# Variants of a nanobody against anaphase-promoting complex subunit 10

The target is anaphase-promoting complex subunit 10 from *Blastocystis hominis*; the sequence shown may be one domain of it.

Target sequence: MDSTENISSEATWVVSSAELDHGVGNMIDGNIATYWQSNGEGPHVIEIHFASRKIITCIRFYISYATDTTYSPLLISVLYGDDGSTFQEYETFQVGEINDWYTLQTTVDGEPLKAFSLQVVISEMHHSGKNTRLRQVEIISPKESSSTSLDLFTYSDPYLNTFLSIR

Starting nanobody, the first reference, numbered sequentially along the chain: QVQLQESGGGLVQAGGSLRLSCAASGNTFSSNSMGWYRQAPGKEREFVAAIFGDSLKLYADSVKGRFTISRDNAKNTVYLQMNSLKPEDTAVYYCASGLGRYWGQGTQVTVSS

The predicted pose of the binder on its target:
Amino acid sequence: MDSTENISSEATWVVSSAELDHGVGNMIDGNIATYWQSNGEGPHVIEIHFASRKIITCIRFYISYATDTTYSPLLISVLYGDDGSTFQEYETFQVGEINDWYTLQTTVDGEPLKAFSLQVVISEMHHSGKNTRLRQVEIISPKESSSTSLDLFTYSDPYLNTFLSIR
Amino acid sequence: QVQLQESGGGLVQAGGSLRLSCAASGNTFSSNSMGWYRQAPGKEREFVAAIFGDSLKLYADSVKGRFTISRDNAKNTVYLQMNSLKPEDTAVYYCASGLGRYWGQGTQVTVSS
Repeated sequence: MDSTENISSEATWVVSSAELDHGVGNMIDGNIATYWQSNGEGPHVIEIHFASRKIITCIRFYISYATDTTYSPLLISVLYGDDGSTFQEYETFQVGEINDWYTLQTTVDGEPLKAFSLQVVISEMHHSGKNTRLRQVEIISPKESSSTSLDLFTYSDPYLNTFLSIR
Repeated sequence: QVQLQESGGGLVQAGGSLRLSCAASGNTFSSNSMGWYRQAPGKEREFVAAIFGDSLKLYADSVKGRFTISRDNAKNTVYLQMNSLKPEDTAVYYCASGLGRYWGQGTQVTVSS
């Protein structure tokens, strides 16, 4: 029983460019053999938009340097934003020559990151590559039994929403 | 639905300065990346600068230290301050928004030697 869940499928994903047959869906499909590949001018950008503010404990990137070589990301920046707010930089980090998940912990002032939107900016690739790949990107959120139950009651019945708001 | 309008181009002597502006209309300005690209005659369009939120700024190597990108969210406007201009900076400068989804019409910058 996992106390966290992957919420990537709950978001709308937009990429700056995509090679034919290597679109955005290939990095959120749970298959590390598929990948999104850019084909435009850098920097390469992924925008991730949720319908509501989400609690995000980490972001995981599957990277295969041995396979992707000059397409493998080297320098990644993650930004986050609230609805209607300007994006803020969370962290810029380098990814080495790995063939595994890279996990970015997302904590602000000792609490998990909260955001409506994320941006992932890939500004450098290994060996001065011009385009990039990501094989999976997972946005990890806590599972909350009471939150899940409350959400079901709250959103499925507008009358109940009114009573809960009065508390 | 997003419309971009560049301004501030013109003719300037080498070593001079210009400030380009890009006014954005539409409801996505504050959530989008904004950037500047340029295209010289007979050349491919190339990246110049981009701003993500208010804090992450990226520059092409050829303009680092000379150009500064900024934005004013109250005016829905992004700026490119271009200092120490060189003849090689001569190009049409384009503003782009939304991951290159929306482009302006361009403004000419000509740097005379």

Every structure here is a computed model, and every verdict on binding is a prediction drawn from how the modelled interface scores, not a laboratory measurement.

## L56F/L99Y

Q: Two leucines of the binder become aromatic. Leu56, in CDR2, packs on the target's Leu79 and Val121. Leu99, in CDR3, packs on the target's Val14, Ser16, Val45 and Glu47. How does the double variant compare with the reference?

A: It performs about on par in silico, so the reference stays unchanged. The modelled pose shifts. Phe56 now packs on the target's Ser77, Leu79 and Glu89, while Tyr99 keeps Ser16, Val45 and Glu47, adds a hydrogen bond to Glu47 and gives up Val14. The binder's Trp103 also comes to rest on Glu41. Gains and losses may roughly cancel, though the pair cannot show what each mutation does alone.

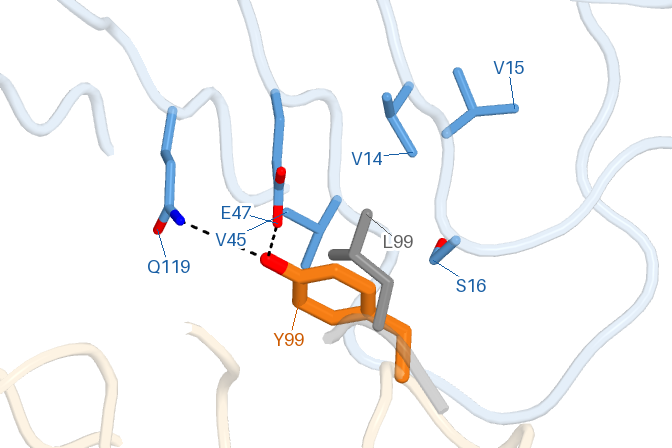
L99Y in close-up, with the old side chain in gray, the new one in orange and target residues in blue, among them Val14, Ser16, Val45 and Glu47. Here and below, any dashes link polar atoms that lie close in one sampled model; the discussion ignores those that don't recur across predictions.

## L99R

Q: Leu99 of the binder, still packed on the target's Val14, Ser16, Val45 and Glu47, is replaced by arginine. Does a long, positively charged side chain work here?

A: The variant underperforms in silico by a wide margin, and the reference is kept. The model finds no dependable placement for it, so no new contacts can be read. A likely reason is that arginine's charge is costly where leucine rests partly on valines, even with the acidic Glu47 nearby.

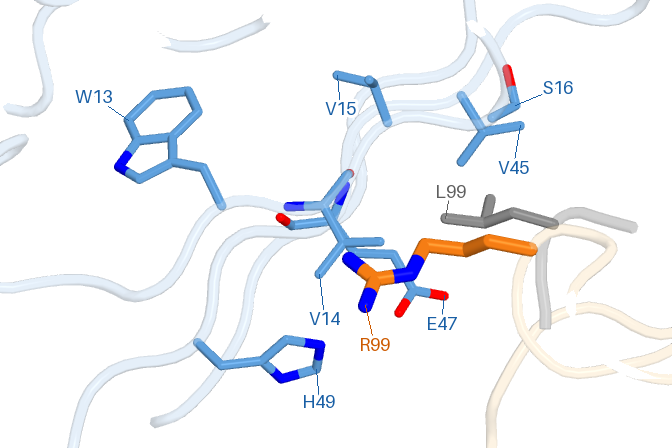
L99R laid onto the earlier design's pose, with the target's Val14, Val15, Val45 and Glu47 among the residues drawn.

## F52Y/S55T

Q: Both mutations fall in CDR2. Phe52 packs on the target's Pro43, Val45, Leu79 and Val121, whereas Ser55 only grazes Glu89. What follows from adding a hydroxyl to the first and a methyl to the second?

A: This variant outperforms the reference in silico and replaces it, carrying both mutations forward. Tyr52 still packs on the target's Pro43, Val45 and Val121, but not on Leu79 in this model; Thr55 touches Glu89 as lightly as serine did. The contacts do not explain the gain. Tyrosine's mix of aromatic ring and polar hydroxyl may suit the site, but the two mutations were not separated.

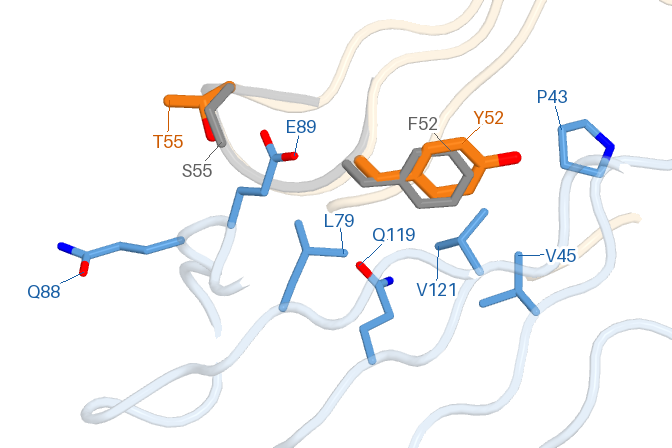
F52Y and S55T in close-up, with the target's Pro43, Val45, Leu79, Glu89 and Val121 among the residues drawn.

## L56K

Q: In the new reference, the binder's Leu56 packs on the target's Leu79. What happens when lysine takes its place?

A: Predicted binding collapses: the variant falls far below the reference in silico and is dropped. No trustworthy pose emerges, so lysine's contacts remain unknown. Placing a charged amine where leucine met another leucine probably removes a favorable greasy contact without an equal return.

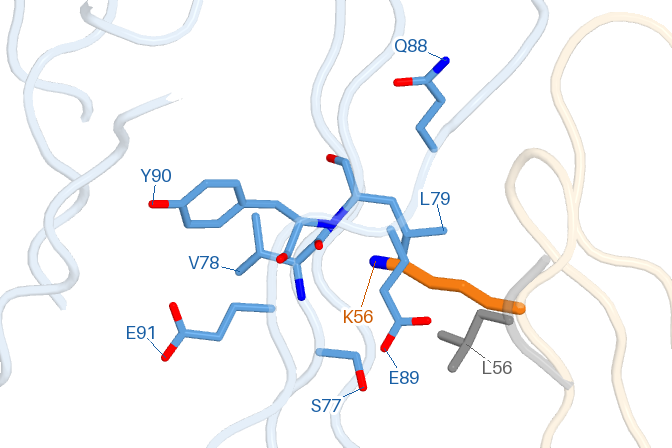
L56K laid onto the earlier design's pose, with the target's Ser77, Leu79 and Glu89 among the residues drawn.

## S33D/L58I

Q: Ser33, in CDR1, lies at the edge of contact with the target's Gln119. Leu58, in CDR2, packs on Pro43. The first becomes aspartate and the second isoleucine. Is the pair an improvement?

A: Yes, it outperforms in silico, and both mutations join the reference. Ile58 keeps the target's Pro43 and adds packing on Ser123. Asp33, however, sits near Glu47, a residue of like charge, which would ordinarily be unfavorable. Isoleucine's extra contact is a plausible source of the gain, but the pair does not prove it.

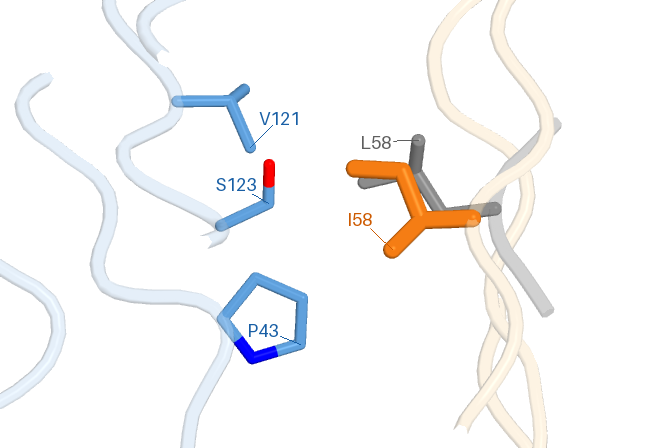
L58I in close-up, with the target's Pro43, Val121 and Ser123.

## Y52W/R101F

Q: Tyr52 of the binder packs on the target's Pro43, Val45, Leu79 and Val121, and Arg101, in CDR3, brushes Val14. Both now change to large aromatic residues, tryptophan and phenylalanine. Do they fit?

A: The variant underperforms in silico by a wide margin, leaving the reference as it was. Neither new side chain has a reliably modelled position. Tryptophan's greater bulk may not fit where tyrosine did, but losing arginine's charge could matter too, and nothing here separates the two.

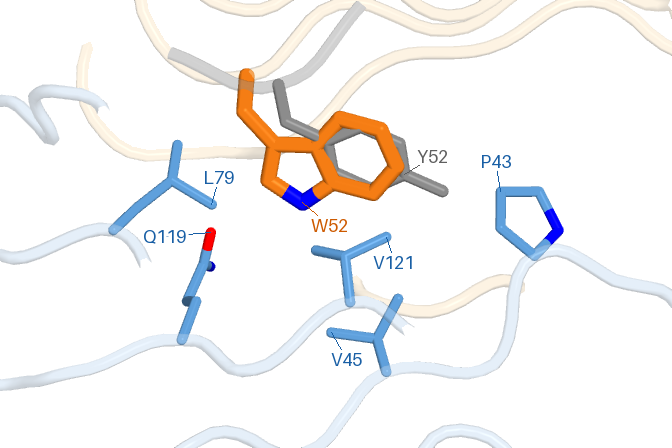
Y52W in close-up, with the target's Pro43, Val45, Leu79, Gln119 and Val121.

## N32I

Q: Asn32, in the binder's CDR1, lies lightly against the target's Ser85, Thr86 and Phe87. Isoleucine would be greasier. Does that help beside a phenylalanine?

A: Despite packing on Phe87, the isoleucine variant lands far below the reference in silico and is not kept. Elsewhere, the binder's Leu56 loses its packing on Val121. These contacts do not account for so large a drop; the loss of asparagine's polar amide may contribute.

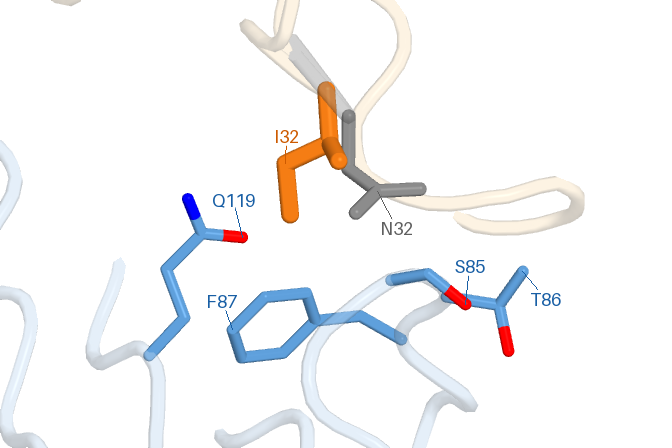
N32I in close-up, with the target's Ser85, Thr86, Phe87 and Gln119.

## T55V/I58K

Q: Thr55 of the binder grazes the target's Glu89, and Ile58 packs on Pro43 and Ser123. Valine removes the hydroxyl at the first position, and lysine brings a charge to the second. What is the combined effect?

A: A steep loss: the variant underperforms in silico by a wide margin, and the reference keeps Thr55 and Ile58. With no credible pose, neither replacement can be assigned contacts. Lysine's charge is a reasonable suspect where isoleucine had packed on proline, though the valine cannot be cleared.

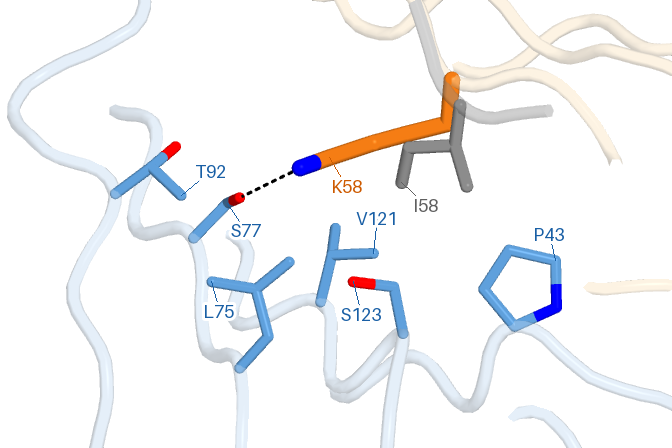
I58K in close-up, with the target's Pro43, Ser77, Val121 and Ser123 among the residues drawn.

## L99I

Q: Leu99 of the binder now packs on the target's Ser16, Val45 and Glu47. Isoleucine has the same number of carbons, branched differently. Is the exchange harmless?

A: Not according to the prediction: the variant underperforms in silico, clearly but less drastically than a collapse, and leucine stays. Ile99 even touches more of the target, packing on Val14, Val15, Ser16, Val45 and Glu47. Meanwhile the binder's Leu56 loses Val121. The contact list alone does not explain the decline; side-chain shape may matter here as well as greasiness.

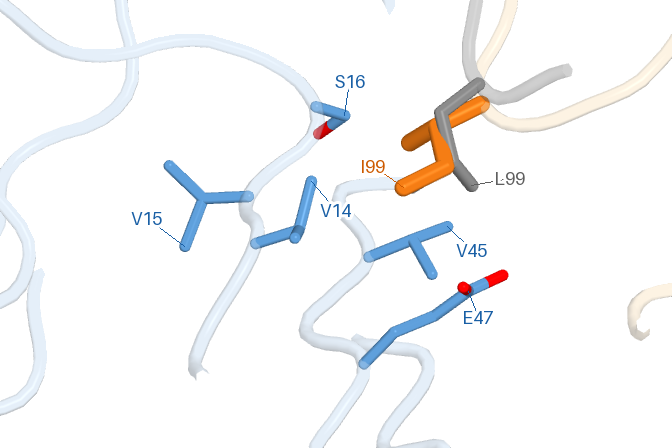
L99I in close-up, with the target's Val14, Val15, Ser16, Val45 and Glu47.

## I58Q

Q: Ile58 of the binder packs on the target's Pro43 and Ser123. Glutamine is polar but uncharged. Can it take over, given that one neighbor is a serine?

A: It falls far short of the reference in silico, and Ile58 remains. The model offers no pose firm enough to show what glutamine touches. The likely cost is a polar amide replacing a hydrocarbon side chain that packs on proline.

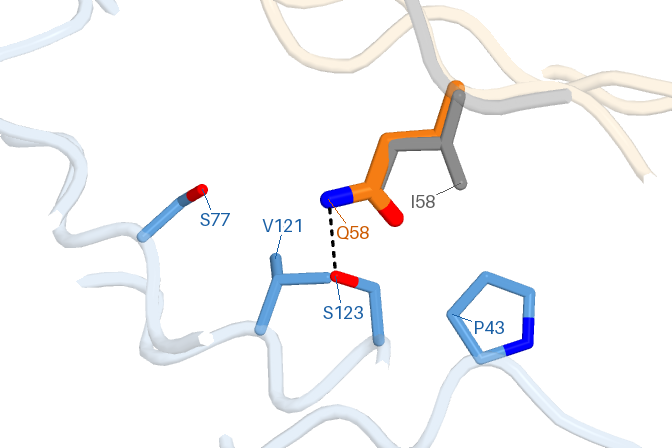
I58Q in close-up, with the target's Pro43, Ser77, Val121 and Ser123.

## L56F/I58M

Q: Two greasy CDR2 residues are exchanged for other greasy ones. Leu56 packs on the target's Ser77, Leu79, Glu89 and Val121; Ile58 packs on Pro43 and Ser123. Is hydrophobic character enough?

A: Apparently not for this pair, which underperforms in silico by a wide margin and leaves the reference untouched. Neither Phe56 nor Met58 is placed with confidence. Both differ in shape from the residues they replace, so poorer fit is a possible cause, but the fault cannot be pinned on either one.

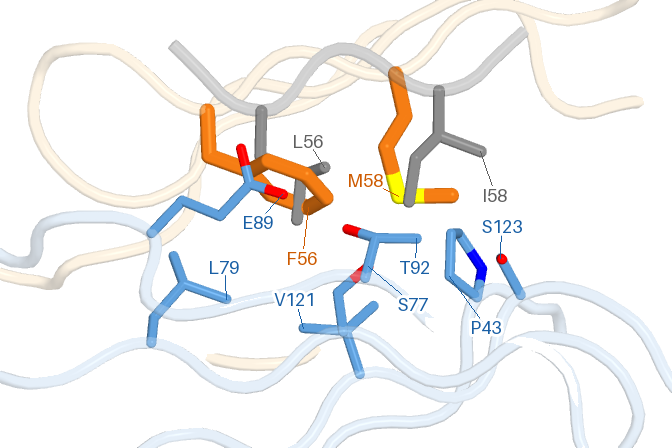
L56F and I58M in close-up, with the target's Pro43, Leu79, Glu89, Val121 and Ser123 among the residues drawn.

## G100K

Q: Gly100, in the binder's CDR3, has no steady contact with the target. What could lysine contribute there?

A: The lysine variant outperforms in silico and becomes the reference, with G100K carried forward. Lys100 forms hydrogen bonds to the backbone of the target's Glu41, Gly42 and Pro43. A long, polar side chain reaching a stretch that glycine left untouched probably explains the gain.

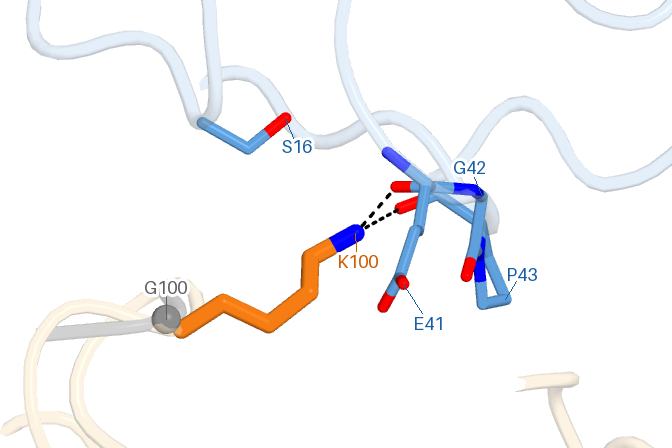
G100K in close-up, with the target's Ser16, Glu41, Gly42 and Pro43.

## L56H

Q: Leu56 of the binder packs on the target's Ser77, Leu79, Glu89 and Val121. Histidine could add polar contacts to Ser77 and Glu89. Is that a good trade?

A: The predicted hydrogen bonds to Ser77 and Glu89 do form, yet the variant underperforms in silico by a wide margin and is set aside. His56 still packs on Ser77, Leu79 and Glu89 but loses Val121. The polar ring may give up more greasy contact than its hydrogen bonds repay.

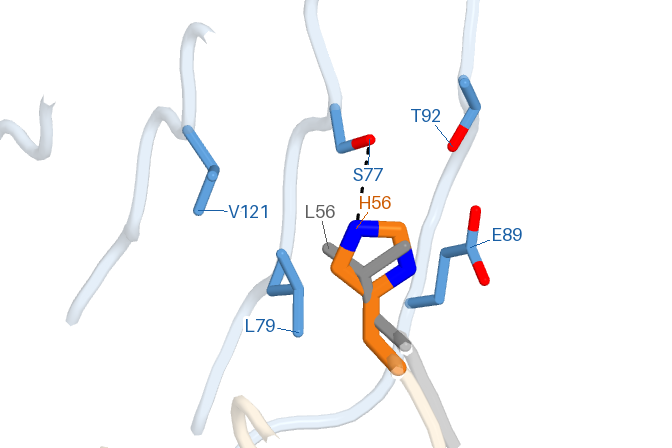
L56H in close-up, with the target's Ser77, Leu79, Glu89, Thr92 and Val121.

## M34E

Q: Met34, in the binder's CDR1, makes no steady contact with the target. Would an acidic residue there change anything?

A: It outperforms the reference in silico and replaces it, so M34E is carried forward. Glu34 makes no steady contact either; the differences lie elsewhere. The binder's Lys100 now packs on the target's Glu41 and Gly42, Trp103 packs on Glu41, and Asp33 is no longer close to Glu47. Against that, Leu56 loses Ser77 and Val121. How a residue away from the target would bring this about is not clear from the contacts.

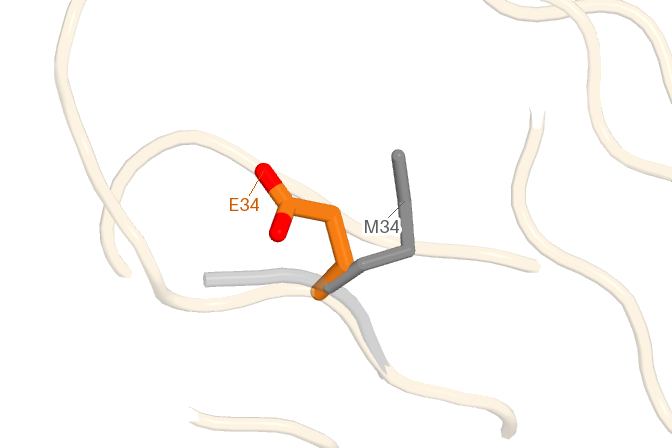
M34E in close-up, with no target residue close enough to be drawn.

## G53E/L56P

Q: Gly53 of the binder lies lightly against the target's Leu79, Thr86 and Phe87, while Leu56 packs on Leu79 and Glu89. They become glutamate and proline. Does CDR2 tolerate both?

A: The pair underperforms in silico by a wide margin, and the reference stands. No reliable pose is found. Glutamate adds bulk and charge, while proline restricts the backbone; either could be responsible.

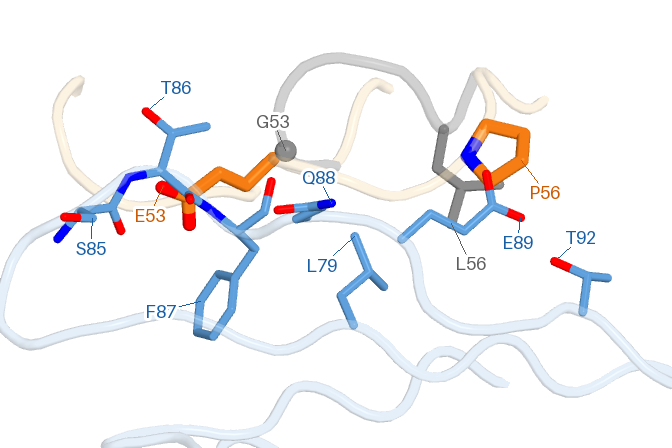
G53E and L56P laid onto the earlier design's pose, with the target's Leu79, Thr86, Phe87 and Glu89 among the residues drawn.

## The final reference

The overall best is the M34E variant, which combines S33D, M34E, F52Y, S55T, L58I and G100K. It outperforms the starting nanobody in silico by a wide margin.

Final sequence: QVQLQESGGGLVQAGGSLRLSCAASGNTFSSNDEGWYRQAPGKEREFVAAIYGDTLKIYADSVKGRFTISRDNAKNTVYLQMNSLKPEDTAVYYCASGLKRYWGQGTQVTVSS

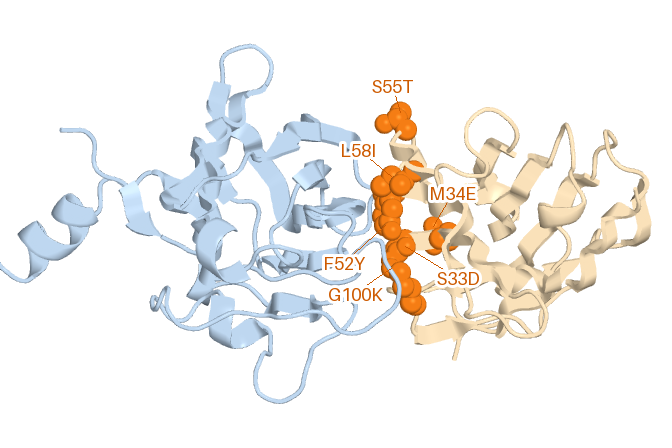
The whole final complex, with the target in pale blue, the binder in pale orange and the side chains that differ from the start as orange spheres.

## What this target wants from a binder

The predictions favor a greasy core with polar contacts around it. At position 56, leucine facing the target's Leu79 and Glu89 is the safest choice. Lysine and histidine each fail there alone; phenylalanine is at best neutral, and only alongside L99Y. At 99, leucine suits the target's Val14, Ser16, Val45 and Glu47: isoleucine is predicted to be worse and arginine far worse, while tyrosine is known only from that same neutral pair.

At 58, isoleucine against Pro43 and Ser123 is favored, although it arrived with S33D. Glutamine fails alone; lysine and methionine fail only in pairs, so their share of the blame is uncertain. At 52, tyrosine packing on Pro43, Val45, Leu79 and Val121 is favored, with the same caution about its partner, S55T. Tryptophan there is doubtful.

Around this core, polar groups earn a place. Asn32 is best kept beside Thr86 and Phe87, and a lysine at 100 suits the Glu41 to Pro43 stretch, where the binder's Arg45 also forms a modelled salt bridge with Glu41. The acids at 33 and 34 belong to the best design, but the contacts do not explain their value, so they are weak grounds for a general rule. Above all, the predictions advise against putting charged or strongly polar side chains at 56, 58 or 99, and against assuming that one greasy residue can stand in for another.